An arginine stands in a surface loop of the target, a bacterial RelE/ParE family toxin from a type II toxin-antitoxin system. The site around it takes in a short stretch of strands and turn, and a helical face where lysines surround nonpolar side chains. The binder was a nanobody. All structures and binding changes here were computed rather than measured, each outcome reflecting how a structure prediction model rated the variant's interface.

Target sequence: MRIIWSPLAVDRASEIADYIAQDKPSAAEKWIDTVFSKVEQLKSSPEIGRIVPEIKDSQFRELIYGNYRIIYRIETKQISILTIRHGKQILPINEIRLQA

Starting nanobody: QVQLQESGGGLVQAGGSLRLSCTTSGFTSPISLLSWFRQAPGEEREFVGAINVEDDETYYADSVKGRFTISRDNAKNTFYLQMNSLKTEDTAVYYCAAEAYDEDDAEYGFTDIYWGQGTQVTVSS

Modelled complex:
């Protein structure tokens, strides 16, 4: 299965990495490298993420990376990376579903 | 130093049961996720199941759902994979893994992953 990054997910990843980099560039590099590595695992293991509790739809899953949630959707021929959020932030469920 | 040690692998007949253990030690920061993976010869490592340490919620790959159960014993720093109704296709090296908050960069909220050495499970027909 191929991985498709939504524009929102790209923006969120860049924002988080830039925020970390203002304080510690090496930590930002480690963070973004790990995010890409975790997302790559989805090609062979689409079910490695748990179902997003707020949505309760088996197509919408999340990779948990510490305090971060990488929200994705399993589709017929691809996996769409929808957004990345801090774990304590309220998910915009309606917006996430409309993007999918 | 951080260590994960699997045990409990072996030879079992199809339809049988086996319990794997993974003992964790040397962690100085909280563990956030405990997972089991497996790898058969010539195949990529695949996800089996995980337990989220914060809420004890477990989840599994469809191929093992209903047959495998993850649990943990915090007093022993050990988590388990109970494998029931084993099939020959379950034959693989099983790895435990732990994600723990990074000691040096904990303020950024990300984790590092640590792997065990693996234990062989062989299911005979």
């Amino acid at each position: 299965m191929r991985i498709i990054w939504s524009p929102l997910a790209v923006d969120r990843a860049s924002e988080i990495a830039d925020y970390i980099a203002q304080d510690k560039p090496s930590a930002a590099e480690k963070w973004i490298d790990t995010v890409f590595s975790k997302v790559e695992q989805l090609k062979s293991s689409p079910e490695i993420g748990r179902i997003v509790p707020e949505i309760k739809d088996s197509q919408f899953r999340e990779l948990i990376y510490g305090n971060y949630r990488i929200i994705y959707r399993i589709e017929t021929k691809q996996i769409s990376i929808l957004t990345i959020r801090h774990g304590k932030q309220i998910l915009p469920i309606n917006e996430i579903r409309l993007q999918a | 130093q951080v260590q994960l040690q699997e045990s409990g692998g072996g030879l079992v007949q199809a339809g049988g049961s086996l319990r794997l253990s993974c003992t964790t030690s040397g962690f100085t920061s909280p563990i956030s996720l405990l997972s089991w993976f497996r790898q058969a010869p010539g195949e990529e490592r695949e996800f089996v199941g995980a337990i989220n340490v914060e809420d004890d919620e477990t989840y599994y790959a469809d191929s093992v759902k209903g047959r495998f159960t993850i649990s943990r014993d915090n007093a022993k720093n050990t988590f388990y994979l109970q494998m029931n109704s084993l099939k020959t296709e379950d034959t693989a090296v099983y790895y435990c893994a732990a994600e723990a908050y990074d000691e040096d960069d904990a303020e950024y909220g990300f984790t590092d992953i640590y792997w065990g050495q693996g234990t062989q499970v062989t299911v005979s027909s």

Numbering runs sequentially along each chain, without an antibody scheme. At the start, the nanobody's CDR2 met that arginine, target Arg50, with Asp55, Glu57 and Tyr59. Its framework residues Phe37 and Phe47 lay against target Ile48, while CDR3 covered the helical face and the target's turn at Gly66 and Asn67.

Step 1 was E57Y, and predicted affinity stayed about the same. This CDR2 glutamate had formed a salt bridge with target Arg50, and the tyrosine rested against the arginine instead. Packing apparently made up for the lost charge pair. The starting design remained the running best.

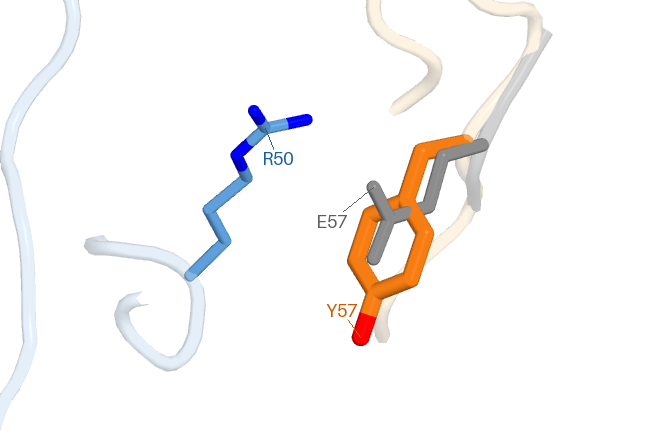
E57Y beside target Arg50, with the old side chain gray, the new one orange and the target blue. Throughout, dashed lines are the polar contacts of just the one model drawn; the text follows the consensus of the predictions, so the two can differ.

Following N52Q in step 2, the modelled complex was about equally stable. The CDR2 asparagine had only grazed target Arg50 and Ile64. The longer glutamine hydrogen-bonded to Arg50, but binder Asp55 lost its salt bridge there, so gain and loss may have cancelled. The edit was not kept.

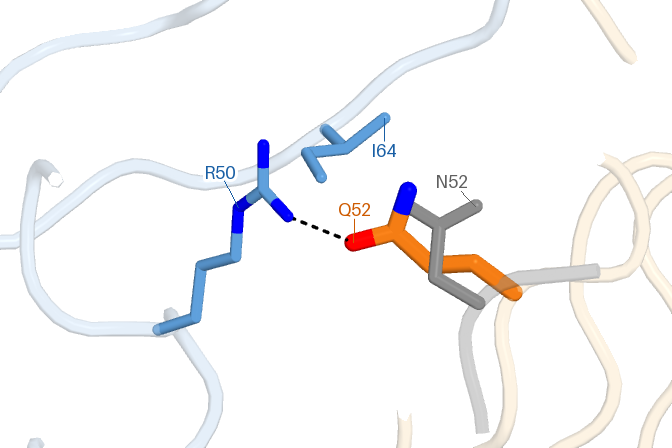
N52Q with target Arg50 and Ile64.

When step 3 introduced Y108F into the running best, predicted binding held steady. Removing this CDR3 hydroxyl cost a hydrogen bond to target Asp23, but the ring still covered target Ile20, Asp23, Lys24 and Ala27, and the backbone still bonded to target Tyr68. The hydroxyl seemed to add little, though tyrosine was retained.

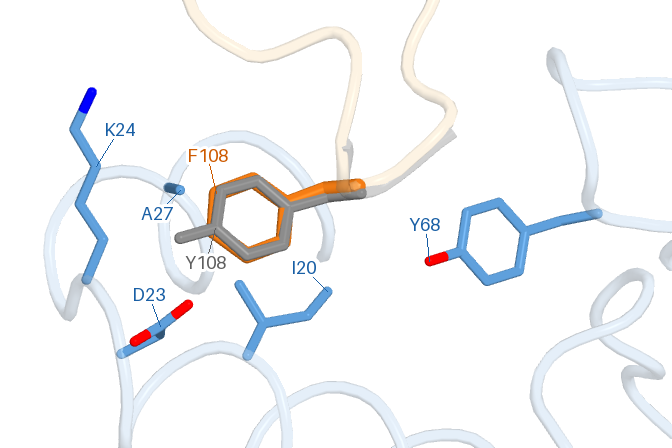
Y108F among target Ile20, Asp23, Lys24, Ala27 and Tyr68.

The Y59D variant of step 4 was expected to bind worse and was dropped. The CDR2 tyrosine had lain across target Gly49 and Arg50. Aspartate exchanged that contact for a salt bridge with target Arg61, and several CDR3 contacts rearranged. An exposed charge pair was probably a poor replacement for a broad ring against the loop.

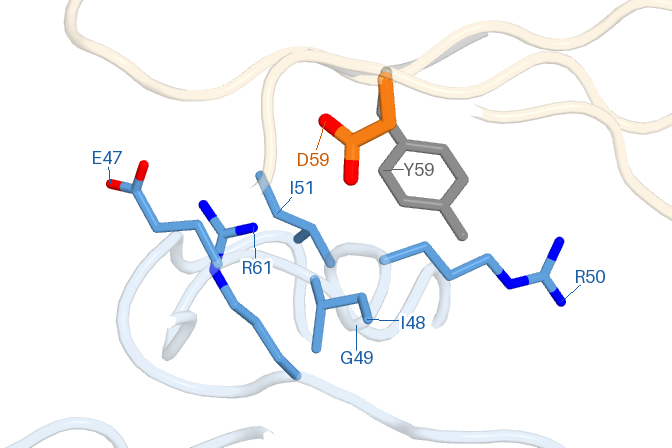
Y59D with target Gly49, Arg50, Arg61 and nearby residues.

Step 5 compared F110I with the running best, and the predicted advantage went to the variant. This CDR3 isoleucine kept the phenylalanine's contacts with target Ala27, Lys30 and Trp31 but no longer reached target Tyr65. Elsewhere, binder Asn52 settled against target Ile64 and binder Glu57 lost its salt bridge. A smaller nonpolar group may have fitted the helix more comfortably, although the contacts alone did not explain the gain. F110I was carried forward.

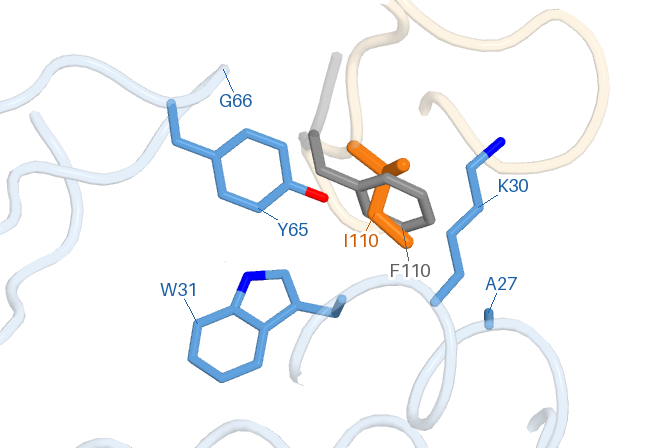
F110I against target Ala27, Lys30, Trp31, Tyr65 and Gly66.

In step 6, N52I was set against the running best, and its computed binding proved superior. Asparagine had touched target Ile64, whereas isoleucine packed against both Ile64 and Arg50. Binder Glu57 regained its salt bridge, and binder Tyr59 gained a hydrogen bond to the backbone of target Ile48. Given the earlier tie with glutamine, this spot seemed to reward nonpolar packing more than another polar partner for the arginine. N52I joined the running best.

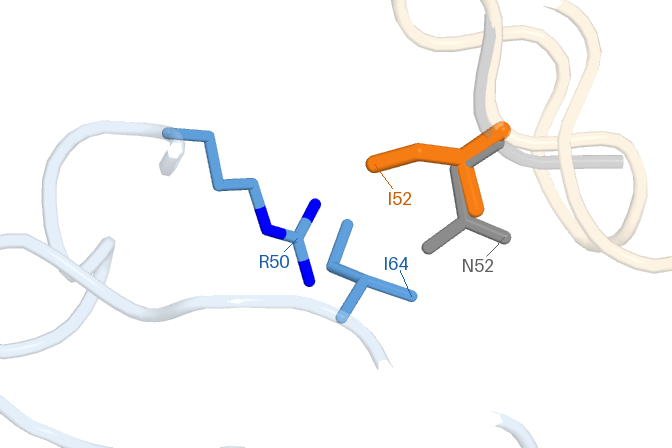
N52I with target Arg50 and Ile64.

Step 7 made Y59S+T111H, and predicted affinity fell sharply. Serine kept none of the tyrosine's steady contacts with target Ile48, Gly49 and Arg50. In CDR3, histidine preserved the threonine's contact with target Gly66 and added packing and a backbone hydrogen bond with target Tyr65. The nanobody shifted on the target, changing its framework contacts too. Either edit could have been responsible, and neither was kept.

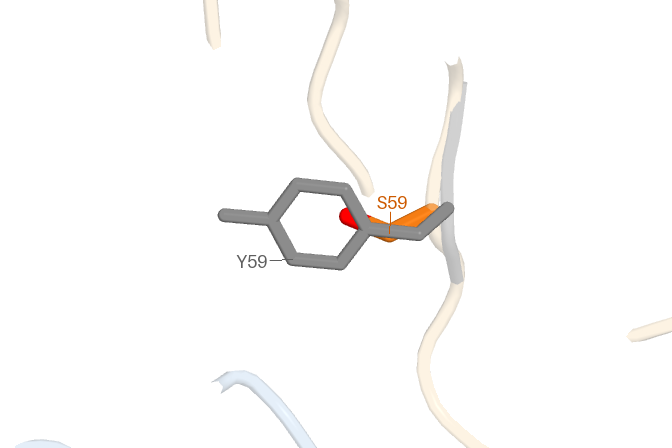
Y59S, with the old binder laid onto the new pose and no target residue near enough to draw.

Following Y59H+G109Q in step 8, the complex was predicted to be less stable. Histidine reproduced the tyrosine's contacts with the target loop. The CDR3 glycine had bonded backbone to backbone with target Asn67; glutamine also bonded to that backbone, but pressed a side chain against target Gly66, Asn67 and Tyr68. Among other losses, binder Tyr101 gave up its hydrogen bond to Asn67. Crowding at the turn was a plausible cause, though the pairing left it unproven. Both edits were discarded.

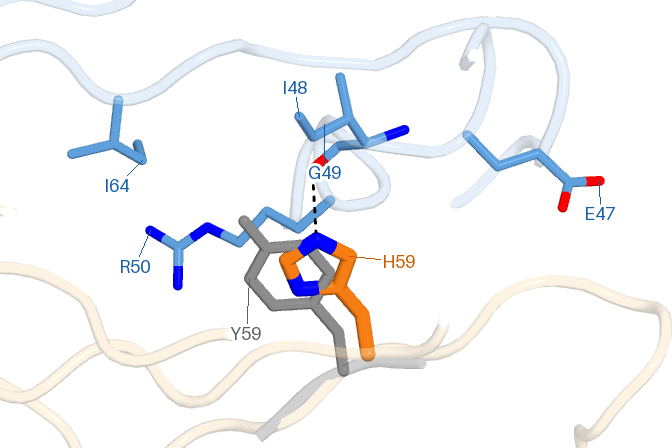
Y59H with target Glu47, Ile48, Gly49, Arg50 and Ile64.

When step 9 introduced Y59S+E99W, predicted binding declined steeply. The edits removed the ring lying on target Gly49 and Arg50 and the CDR3 carboxylate paired with target Lys38. The variant could not be placed reliably on the target, so its new contacts were unknown and the blame could not be divided. The running best stood.

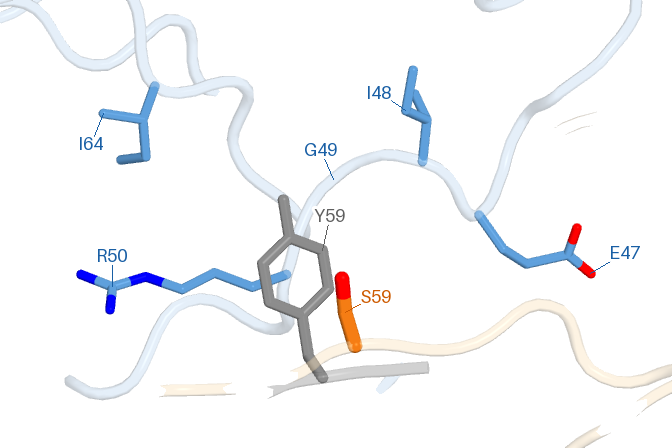
Y59S shown with target Glu47 through Arg50 and Ile64.

The E57D+D105L variant of step 10 was expected to bind better and became the running best. The shorter acid at binder position 57 kept the salt bridge to target Arg50. In CDR3, Asp105 had paired with target Lys24 and touched target Ala27, and leucine packed against both. Lysine has a long hydrocarbon stem, so it can suit a nonpolar neighbour as well as an acid. That may have helped, but neither edit was tested alone.

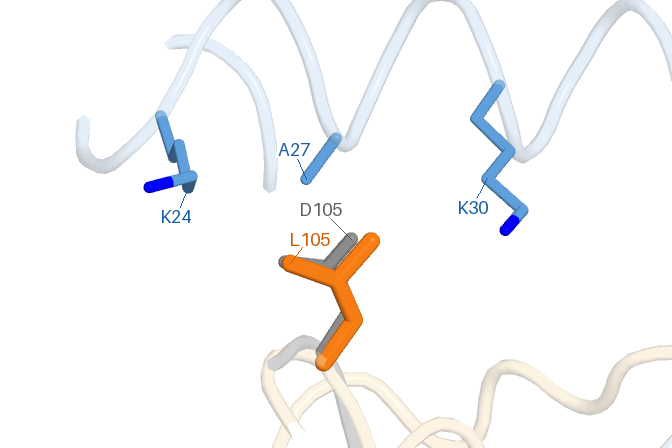
D105L with target Lys24, Ala27 and Lys30.

Step 11, L33I against the running best, was a predicted tie. Both isomers at this CDR1 position rested on target Ile64, suggesting that either shape would serve. Binder Glu54 lost its salt bridge to target Arg69 at no evident cost. Leucine stayed.

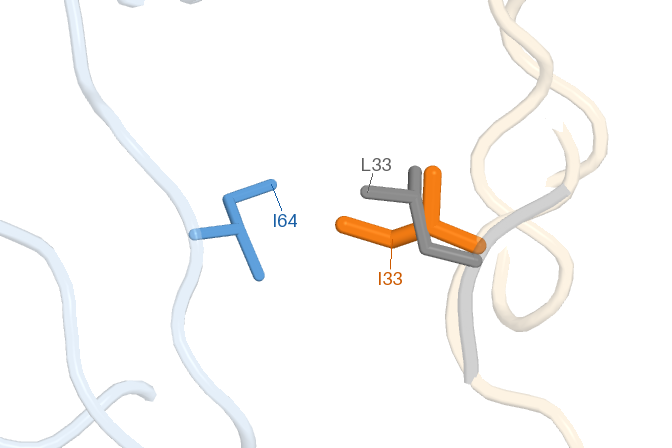
L33I beside target Ile64.

In step 12, L33F+G109R was set against the running best, and its computed binding was inferior. Phenylalanine maintained the contact with target Ile64. Arginine lay against target Asn67 and Tyr68 without the glycine's backbone hydrogen bond, and binder Tyr101 also lost its bond to Asn67. This again hinted at crowding near the turn, although the larger ring at position 33 may have contributed. The pair was rejected.

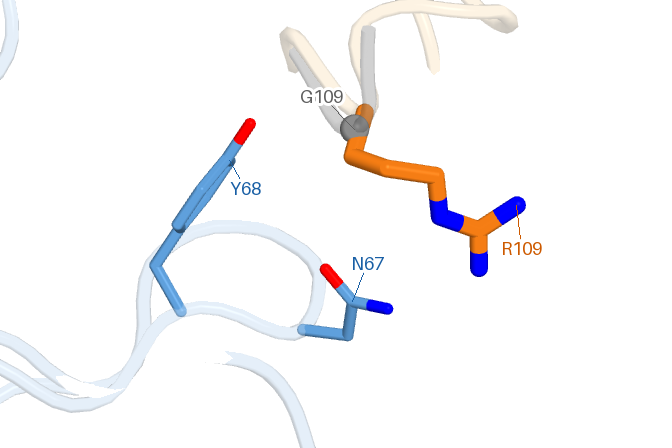
G109R with target Asn67 and Tyr68.

Step 13 made G109M alone, and predicted affinity went down. Methionine likewise traded the backbone bond for contact with target Asn67 and Tyr68. Its CDR3 neighbours loosened too: Tyr108 lost its backbone bond to target Tyr68, Leu105 left target Ala27, and Thr111 left target Gly66. Glycine, having no side chain, probably let the two backbones approach closely, and it was retained.

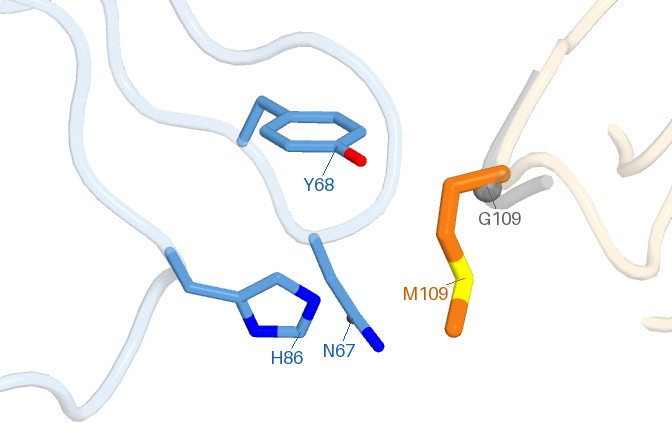
G109M with target Asn67, Tyr68 and His86.

Following D112R in step 14, the modelled complex was less stable. Asp112 and Asp102 of CDR3 had both formed salt bridges with target Lys30. Arginine found no lasting partner, and both bridges disappeared. Replacing an acid with a like charge near the lysine seemed to undo the whole arrangement, and the edit was dropped.

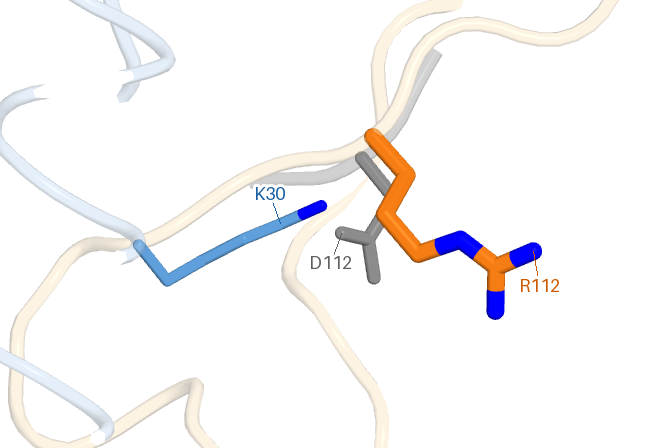
D112R near target Lys30.

When step 15 introduced D112L, predicted binding declined. Leucine only brushed target Lys30, while the bridge from binder Asp102 survived. Since a neutral replacement also did harm, the missing salt bridge was a better shared explanation than repulsion alone. Aspartate stayed.

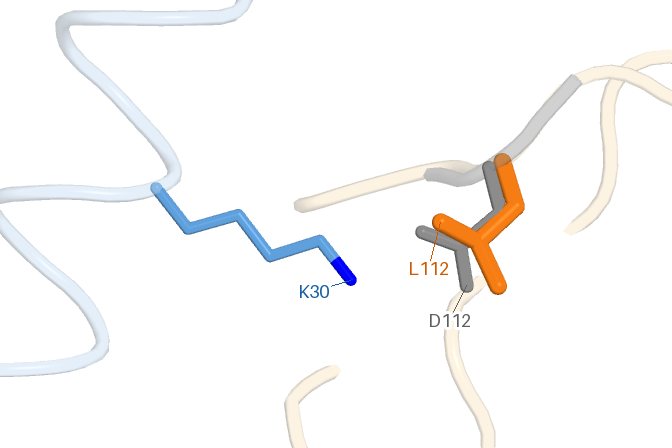
D112L near target Lys30.

The Y101S variant of step 16 was expected to bind worse and was set aside. The CDR3 tyrosine had covered target Gly66 and hydrogen-bonded to target Asn67, whereas serine made no consistent contact. Binder Asp102, Leu105 and Gly109 each lost an interaction as well, suggesting that the ring helped position the rest of the loop.

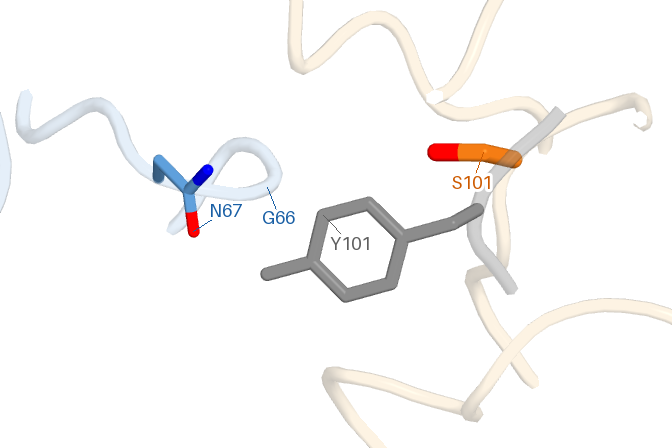
Y101S with target Gly66 and Asn67.

Step 17 compared E54D+L105T with the running best, which kept the predicted advantage. Glu54 of CDR2 had bridged to target Arg69 and Lys88, but the shorter aspartate scarcely reached Lys88. Threonine lost the leucine's packing on target Lys24 and Ala27, merely skimming Ala27 and Lys30. Both edits reduced reach, and either could have accounted for the decline.

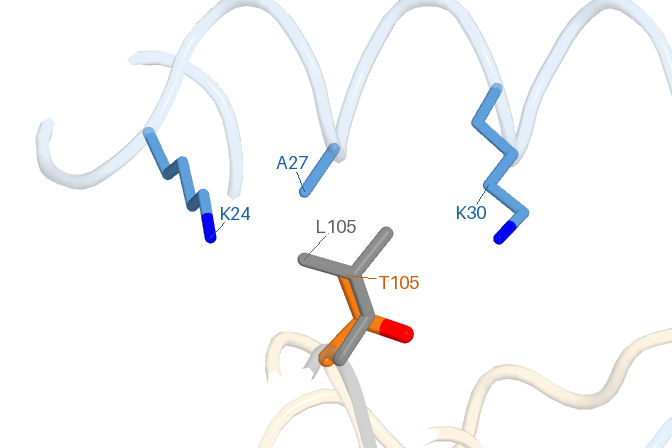
L105T with target Lys24, Ala27 and Lys30.

In step 18, T111F was set against the running best, and its computed binding was far inferior. Threonine had sat on target Gly66, while phenylalanine extended to target Thr34, Lys38 and Tyr65. Meanwhile binder Leu33 and Ile52 both came off target Ile64, and binder Glu54 parted from target Arg69. The bulky ring probably acted as a wedge, gaining local contacts while opening the interface elsewhere. It was not kept.

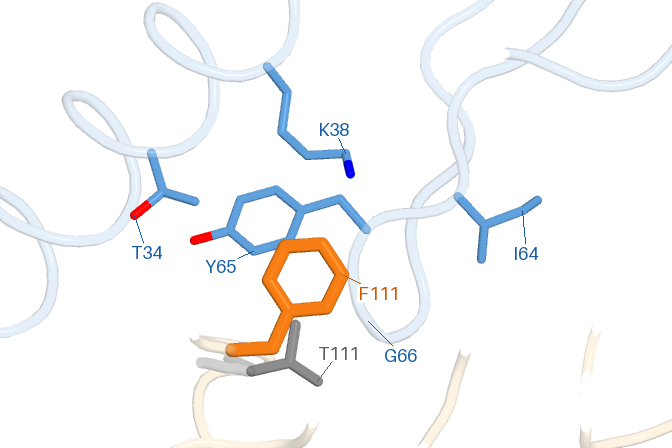
T111F among target Thr34, Lys38, Ile64, Tyr65 and Gly66.

The best design overall carried N52I+E57D+D105L+F110I. It was predicted to bind far better than the start, with a confidently modelled interface.

Final nanobody: QVQLQESGGGLVQAGGSLRLSCTTSGFTSPISLLSWFRQAPGEEREFVGAIIVEDDDTYYADSVKGRFTISRDNAKNTFYLQMNSLKTEDTAVYYCAAEAYDEDLAEYGITDIYWGQGTQVTVSS

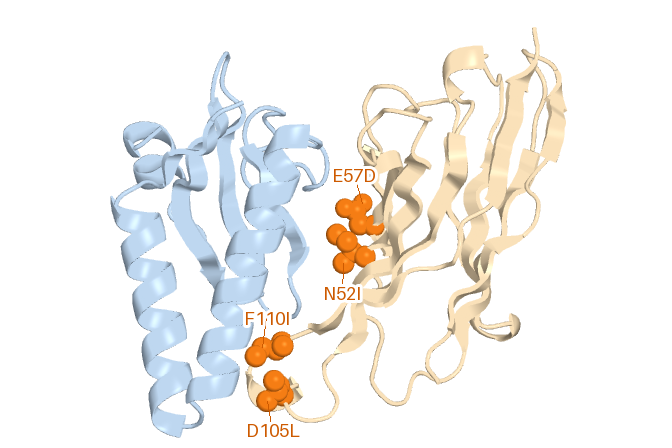
The final complex, with the target pale blue, the binder pale orange and side chains that differ from the start as orange spheres.

Around target Arg50 and Ile64, the predictions favored nonpolar packing bordered by acids: isoleucine at binder position 52, leucine or isoleucine at 33, tyrosine at 59, and carboxylates at 54, 55 and 57, although 57 also tolerated tyrosine. Framework phenylalanines at 37 and 47 covered target Ile48. On the helical face, they favored isoleucine over phenylalanine at binder position 110, an aromatic ring at 108 with or without its hydroxyl, and leucine at 105, whose benefit was seen only together with E57D. Binder acids at 102 and 112 met target Lys30, and another at 99 met target Lys38.

At the target's Gly66 and Asn67 turn, the predictions favored a close fit, with tyrosine at binder position 101, glycine at 109 and the small threonine at 111. They weighed against adding bulk at 109 or 111, replacing the rings at 59 or 101 with small polar side chains, and removing the negative charge at 112.